The binder covers a surface made of a strand edge and an adjacent helix on the KEOPS complex Pcc1-like subunit from Methanomicrobiales. Nonpolar side chains line the seam between them, with polar and charged groups alongside. The binder, a 65-residue miniprotein, pairs its first strand with that edge and lays its helix against the target's. All structures and binding outcomes here are computed predictions, and none is an experimental measurement.

Target sequence: MMHQAVFRVETHQAQIICKSINPESEDENPGRSFGRCRMCTENILEISLDASDLSALRAALNTWLRQIQVASEMIDRTQI

Starting binder: MKIKKEDFKPSDGSARELFDAMFSDVVEQIFKLMKQSNNVELYIKVDGTVFYFDKDGNLYVRKLN

Structure prediction before any mutation:
Amino acid sequence: MMHQAVFRVETHQAQIICKSINPESEDENPGRSFGRCRMCTENILEISLDASDLSALRAALNTWLRQIQVASEMIDRTQI
Amino acid sequence: MKIKKEDFKPSDGSARELFDAMFSDVVEQIFKLMKQSNNVELYIKVDGTVFYFDKDGNLYVRKLN
Repeated sequence: MMHQAVFRVETHQAQIICKSINPESEDENPGRSFGRCRMCTENILEISLDASDLSALRAALNTWLRQIQVASEMIDRTQI
Repeated sequence: MKIKKEDFKPSDGSARELFDAMFSDVVEQIFKLMKQSNNVELYIKVDGTVFYFDKDGNLYVRKLN
């Protein structure tokens, strides 16, 4: 795909967050984007996004960033 | 794809204005995530141009061949 985004989040919750959102990586917008989450290290998760156009890339970025935020907040409220 | 920070140069303000025009709502989400996490790094490739947003919020740009 012509457009890509890769972002890395360093957090002590990286593994839990990555497992929490990974199944939703297959539920992408109809703009033909693809996302995946993997562990770089024990404390760093990496999101890789590929999109066919800019609008799809923006939508995927917003979706994945929001999912990470929600997972992080849920973990903070239930565990620490 | 491995993208290393040292392969980039600091951008001027025109590159940041272009990035903000394309990704203004994404920038807001990035800052929100930075408040909740230790560090966030972001690489965005649009056509032959790569934007790198480091953990301190500095924008860098590199044009791929």

Each design makes replacements in the reference, the best binder so far, which is initially the starting sequence.

The first design has asparagine in place of Asp25, phenylalanine in place of Tyr43 and glycine in place of Asp47. Asp25 forms a salt bridge with target Arg58, while the other two hydrogen-bond through their backbones to target Val6 and His3. Predicted binding is essentially unchanged. The bridge disappears, but both backbone bonds survive, presumably because they need no particular side chain.

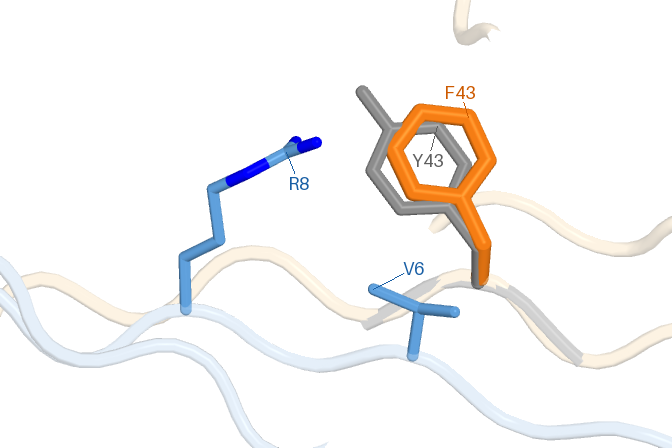
Phenylalanine (orange) in place of Tyr43 (gray), with target Val6 and Arg8 (blue). Here and below, any dashes link polar atoms that lie close in one sampled model; some don't hold up in repeat predictions, and the text doesn't count them.

Asparagine in place of Gln29 shortens a helix residue lying against target Leu65. This design ranks better and becomes the reference. Asn29 keeps that contact and hydrogen-bonds to target Asn62, while binder Ile30 and Leu33 gain contacts with target Leu65 and Ile68. The shorter amide may let the helices settle together.

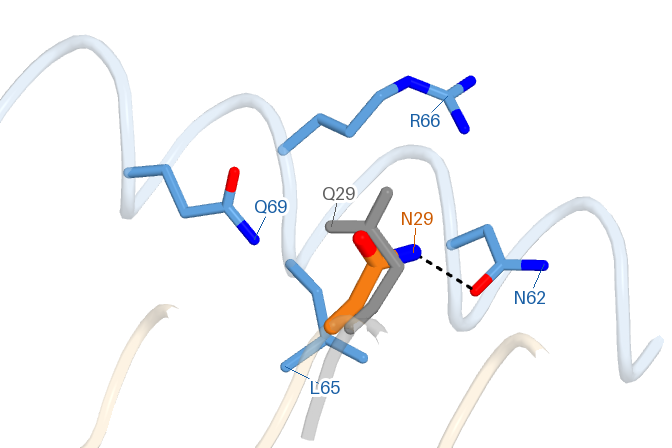
Asparagine in place of Gln29, with target Asn62 and Leu65.

Glycine in place of Ser37 strips a loop side chain that only grazes target Glu10. The design ranks about the same. Gly37 makes no lasting contact, suggesting that the serine contributes little.

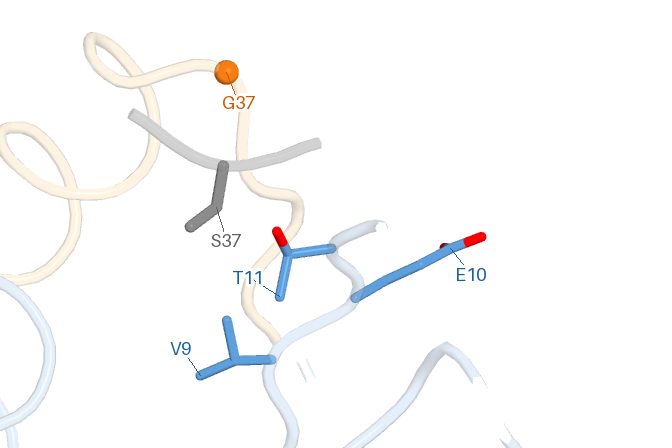
Glycine in place of Ser37, near target Glu10.

Serine in place of Asn39 alters a strand residue that pairs with the backbone of target Glu10 and makes a further hydrogen bond to it. Predicted binding holds steady. Serine, also small and polar, preserves both interactions.

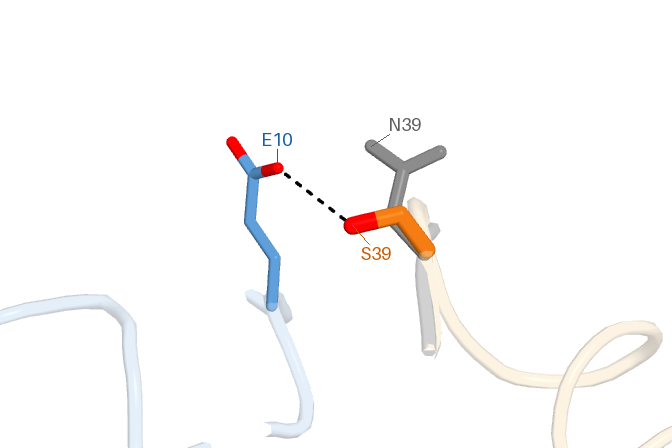
Serine in place of Asn39, with target Glu10.

The same serine is next combined with glutamate in place of Asp25, which now hydrogen-bonds to target Asn62, and valine in place of Tyr43, the partner of target Val6. The result ranks level with the reference. Strand pairing persists, and Glu25 reaches target Arg66, although that salt bridge brings no evident net gain.

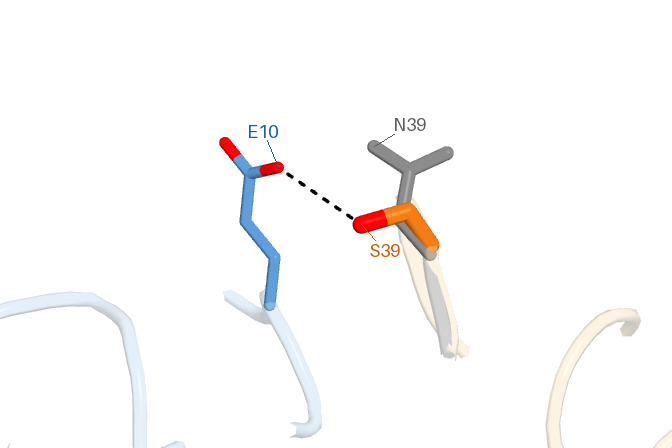
Serine in place of Asn39 in the combined design, with target Glu10.

Another design has arginine in place of Gln36, methionine in place of Asn38 and valine in place of Tyr43. Gln36 hydrogen-bonds to target Glu73, loop residue Asn38 brushes target Glu10 and Thr11, and Tyr43 pairs with target Val6. Predicted binding is improved, and all three are carried forward. Arg36 hydrogen-bonds to target Ser72 and forms a salt bridge with Asp76, Met38 nestles against target Val9, Thr11 and Ile68, and Val43 keeps the pairing. Either charge pairing or nonpolar burial could help, but neither is tested alone.

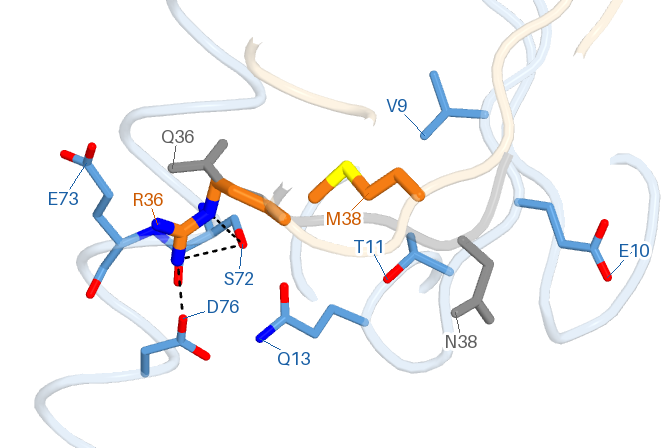
Methionine and arginine in place of Asn38 and Gln36, with target Val9, Thr11, Ser72 and Asp76.

Leucine in place of Phe23 comes with glutamate in place of Leu42 and threonine in place of Val43. Phe23 rests on target Leu54 and Arg58, Leu42 touches target Phe7, and Val43 pairs with target Val6. This is a poorer predicted binder. Thr43 stays paired, but Leu23 loses steady contact and Glu42 brings a charge against the aromatic ring. Lost packing and the cost of dehydrating a carboxylate are both plausible causes.

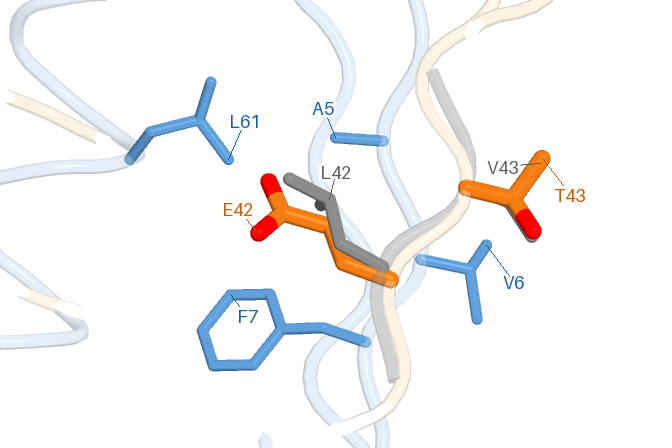
Glutamate and threonine in place of Leu42 and Val43, with target Val6 and Phe7.

Glutamine in place of Arg36 is joined by valine in place of Ile44 and arginine in place of Lys45. Arg36 engages target Ser72, Glu73 and Asp76, Ile44 touches target Leu61, and Lys45 pairs with target Gln4. The ranking hardly moves. Gln36 bonds to target Glu73, Val44 makes only glancing contacts, and Arg45 stays paired. Arg36's polar network thus appears dispensable.

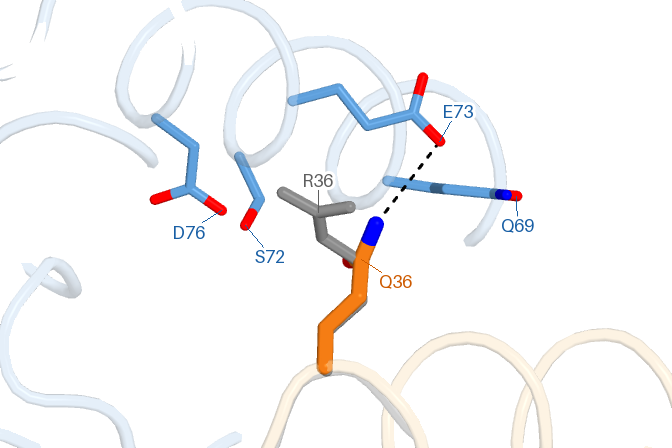
Glutamine in place of Arg36, with target Ser72, Glu73 and Asp76.

Histidine in place of Val46 enlarges a strand residue touching target His3. Predicted binding is about the same. His46 adds a hydrogen bond to that histidine and reaches target Leu54, gains perhaps offset by partly burying a polar ring.

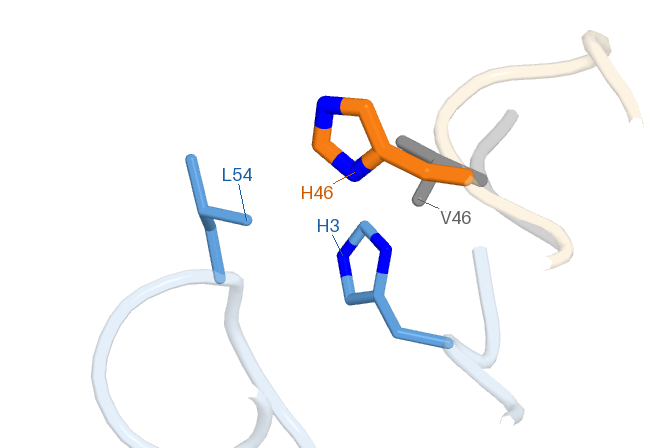
Histidine in place of Val46, with target His3 and Leu54.

The next design has glutamine in place of Met1, which touches target Val6, and glutamate in place of Asp25, which bonds to target Arg58 and Asn62. It ranks higher and becomes the reference. Gln1 has no stable contact, while Glu25 lies against target Asn62 and forms a salt bridge with Arg66. The longer acid may suit this site, but the same bridge appears earlier without benefit, so the contacts do not fully explain the gain.

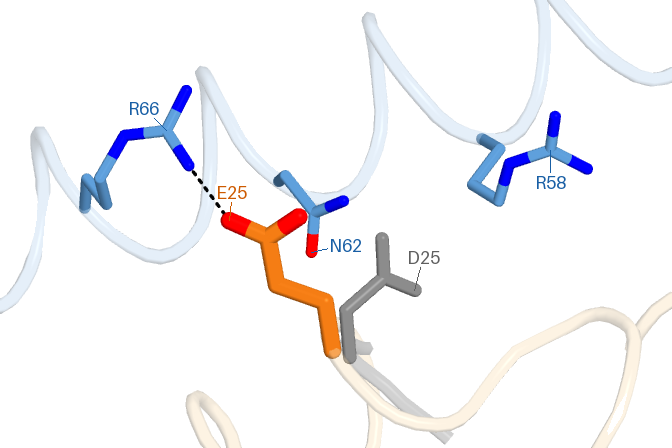
Glutamate in place of Asp25, with target Arg58, Asn62 and Arg66.

Glutamate in place of Met34, a helix residue clear of the target, accompanies serine in place of Asn39, the partner of target Glu10. The design ranks alongside the reference. Glu34 also stays clear, and Ser39 keeps only the backbone pairing, which seems sufficient.

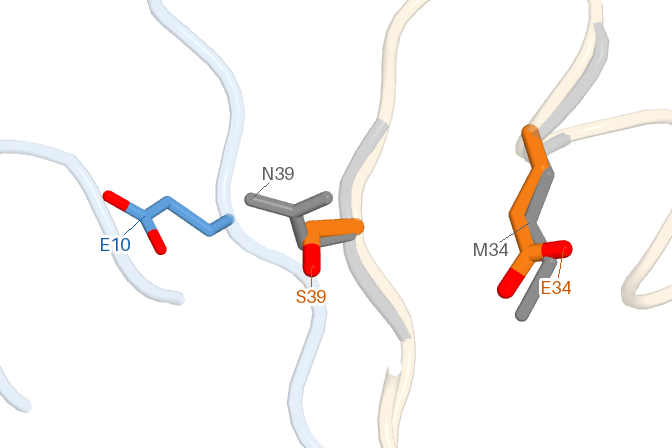
Serine and glutamate in place of Asn39 and Met34, with target Glu10.

Serine in place of Asn39 returns with arginine in place of Glu17, which lies outside the interface, and valine in place of Lys45, opposite target Gln4. Predicted binding is unaltered. Arg17 finds no partner, and both strand positions retain their backbone bonds.

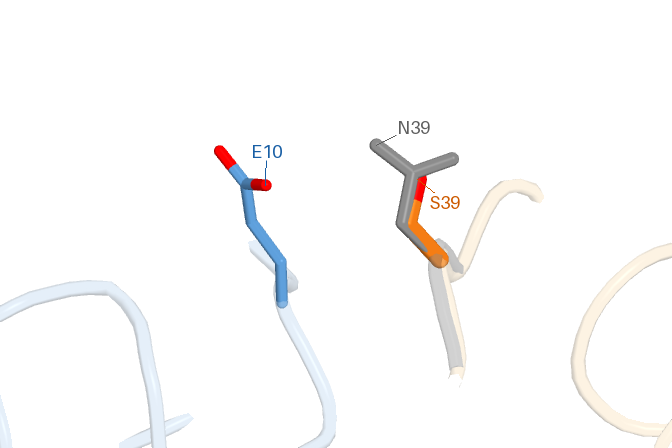
Serine in place of Asn39, beside target Glu10.

That serine is also tried with alanine in place of both Lys32 and Ile44, which touch target Gln69 and Leu61 respectively. The design ranks no better or worse. Ser39 stays paired and the alanines scarcely reach the target, so the lost contacts are probably secondary.

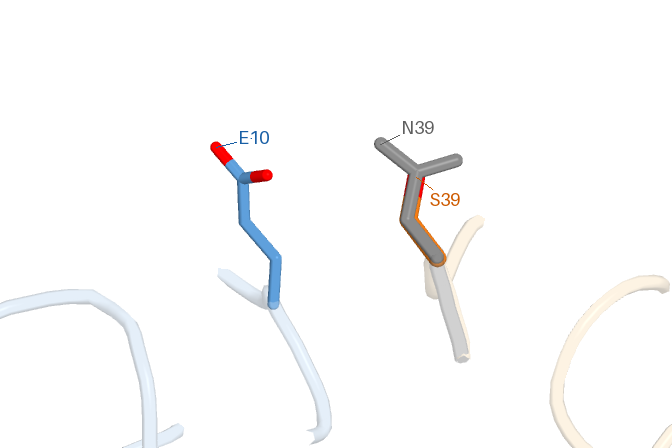
Serine in place of Asn39, opposite target Glu10.

Methionine in place of Leu33 and phenylalanine in place of Leu42 change two nonpolar contacts, the first with target Ile68 and Gln69, the second with target Phe7. Predicted binding is reduced. Met33 additionally reaches target Val9 and Leu65, and Phe42 keeps its partner, but binder Met22 and Asn39 lose hydrogen bonds to target Arg58 and Glu10. The longer or bulkier side chain may disturb the overall fit.

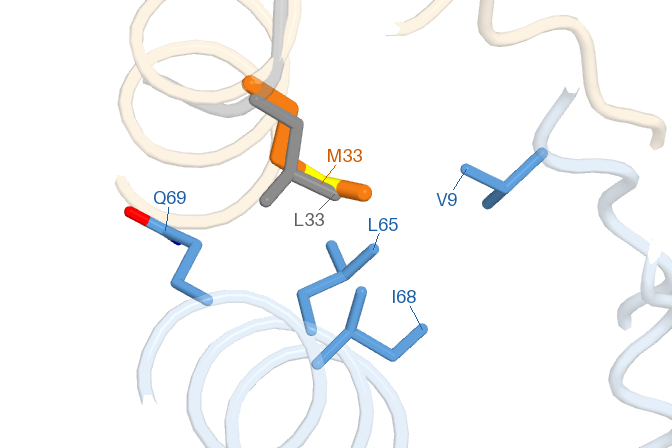
Methionine in place of Leu33, with target Val9, Leu65, Ile68 and Gln69.

Asparagine in place of Arg36, the partner of target Ser72 and Asp76, comes with aspartate in place of Ser37 and tyrosine in place of Asp47, loop residues that skim target Glu10 and His3. This is a comparable predicted binder. Asn36 and Asp37 make only faint contact, while Tyr47 leans on target His3. Again the arginine seems optional.

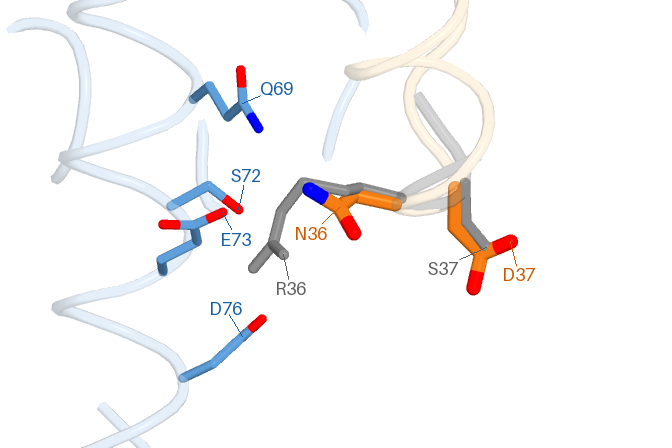
Asparagine and aspartate in place of Arg36 and Ser37, with target Ser72 and Asp76.

Valine in place of Lys45, which pairs with target Gln4, is combined with arginine in place of Asn58, away from the interface on the binder's third strand. The ranking is much the same. Val45 preserves the backbone bond, and the new arginine makes no steady contact.

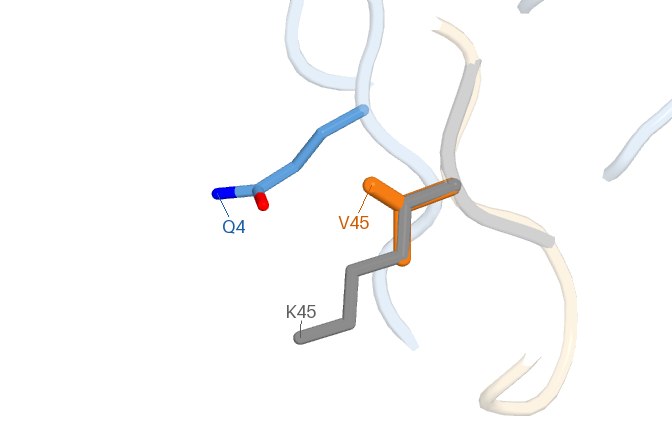
Valine in place of Lys45, with target Gln4.

Another design has threonine in place of Glu25, tryptophan in place of Val26 and tyrosine in place of Val46. Glu25 engages target Asn62 and Arg66, Val26 sits on target Leu61, and Val46 touches target His3. It ranks far lower. Thr25 bonds to target Asn62 but forfeits the salt bridge, Trp26 covers target Arg58 and Leu61, and Tyr46 extends to target Leu54. Binder Phe23 and Ile44 lose target Leu61, and Val40 loses target Val9. The large indole may wedge the surfaces apart, though its effect is not isolated.

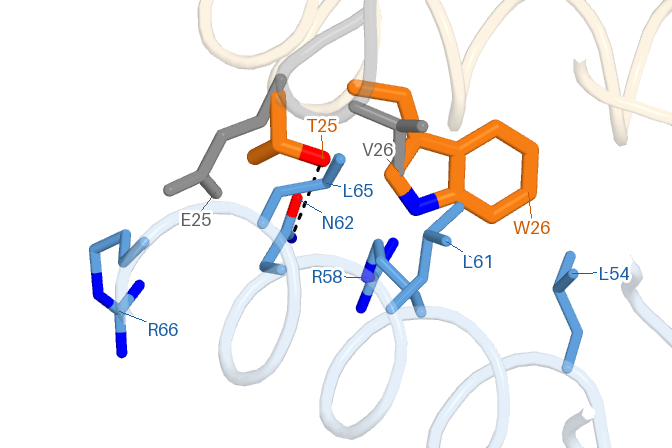
Tryptophan and threonine in place of Val26 and Glu25, with target Arg58, Leu61, Asn62 and Arg66.

Serine in place of Leu33 changes the helix residue resting on target Ile68 and Gln69. Predicted binding is greatly reduced. Ser33 hydrogen-bonds to target Gln69, but the nonpolar packing is gone, as are the Glu25 salt bridge and the Lys32 contact along the binder's helix. Leucine probably anchors this helix in a way that a small polar group cannot.

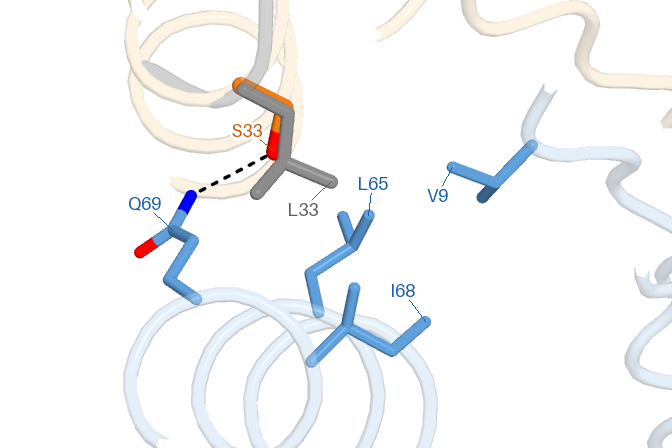
Serine in place of Leu33, with target Ile68 and Gln69.

The best design carries Gln1, Glu25, Asn29, Arg36, Met38 and Val43. It ranks far better than the start, and its interface is predicted with confidence.

Best binder: QKIKKEDFKPSDGSARELFDAMFSEVVENIFKLMKRSMNVELVIKVDGTVFYFDKDGNLYVRKLN

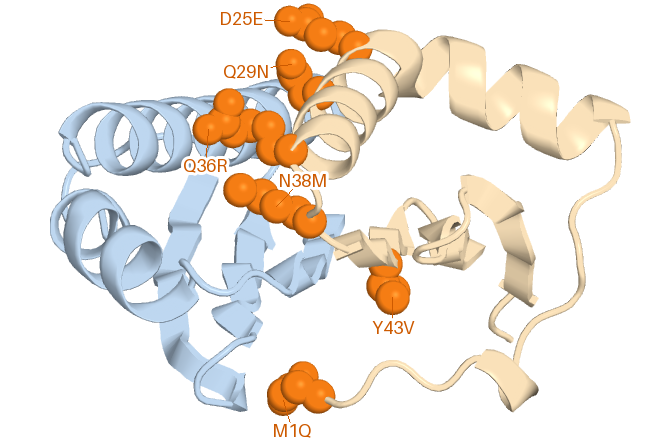
The final complex, with the target pale blue, the binder pale orange and side chains that differ from the start as orange spheres.

Against this target, the predictions favor a closely fitted nonpolar face. Binder Met22, Phe23 and Val26 cover target Leu54 and Leu61, Ile30 and Leu33 meet target Leu65 and Ile68, and Met38, Val40 and Leu42 cover target Val9 and Phe7. The clearest single-position evidence supports leucine at 33 and a short amide at 29, within reach of target Asn62. Glutamate at 25 and arginine at 36 complement nearby target charges, though the arginine is replaceable. Binder positions 39, 41, 43 and 45 pair through the backbone, and 39, 43 and 45 accept other side chains. The predictions disfavor a small polar residue at 33 and, less certainly because these replacements come in combinations, a smaller residue at 23, a bulky one at 26, and charge or added bulk at 42.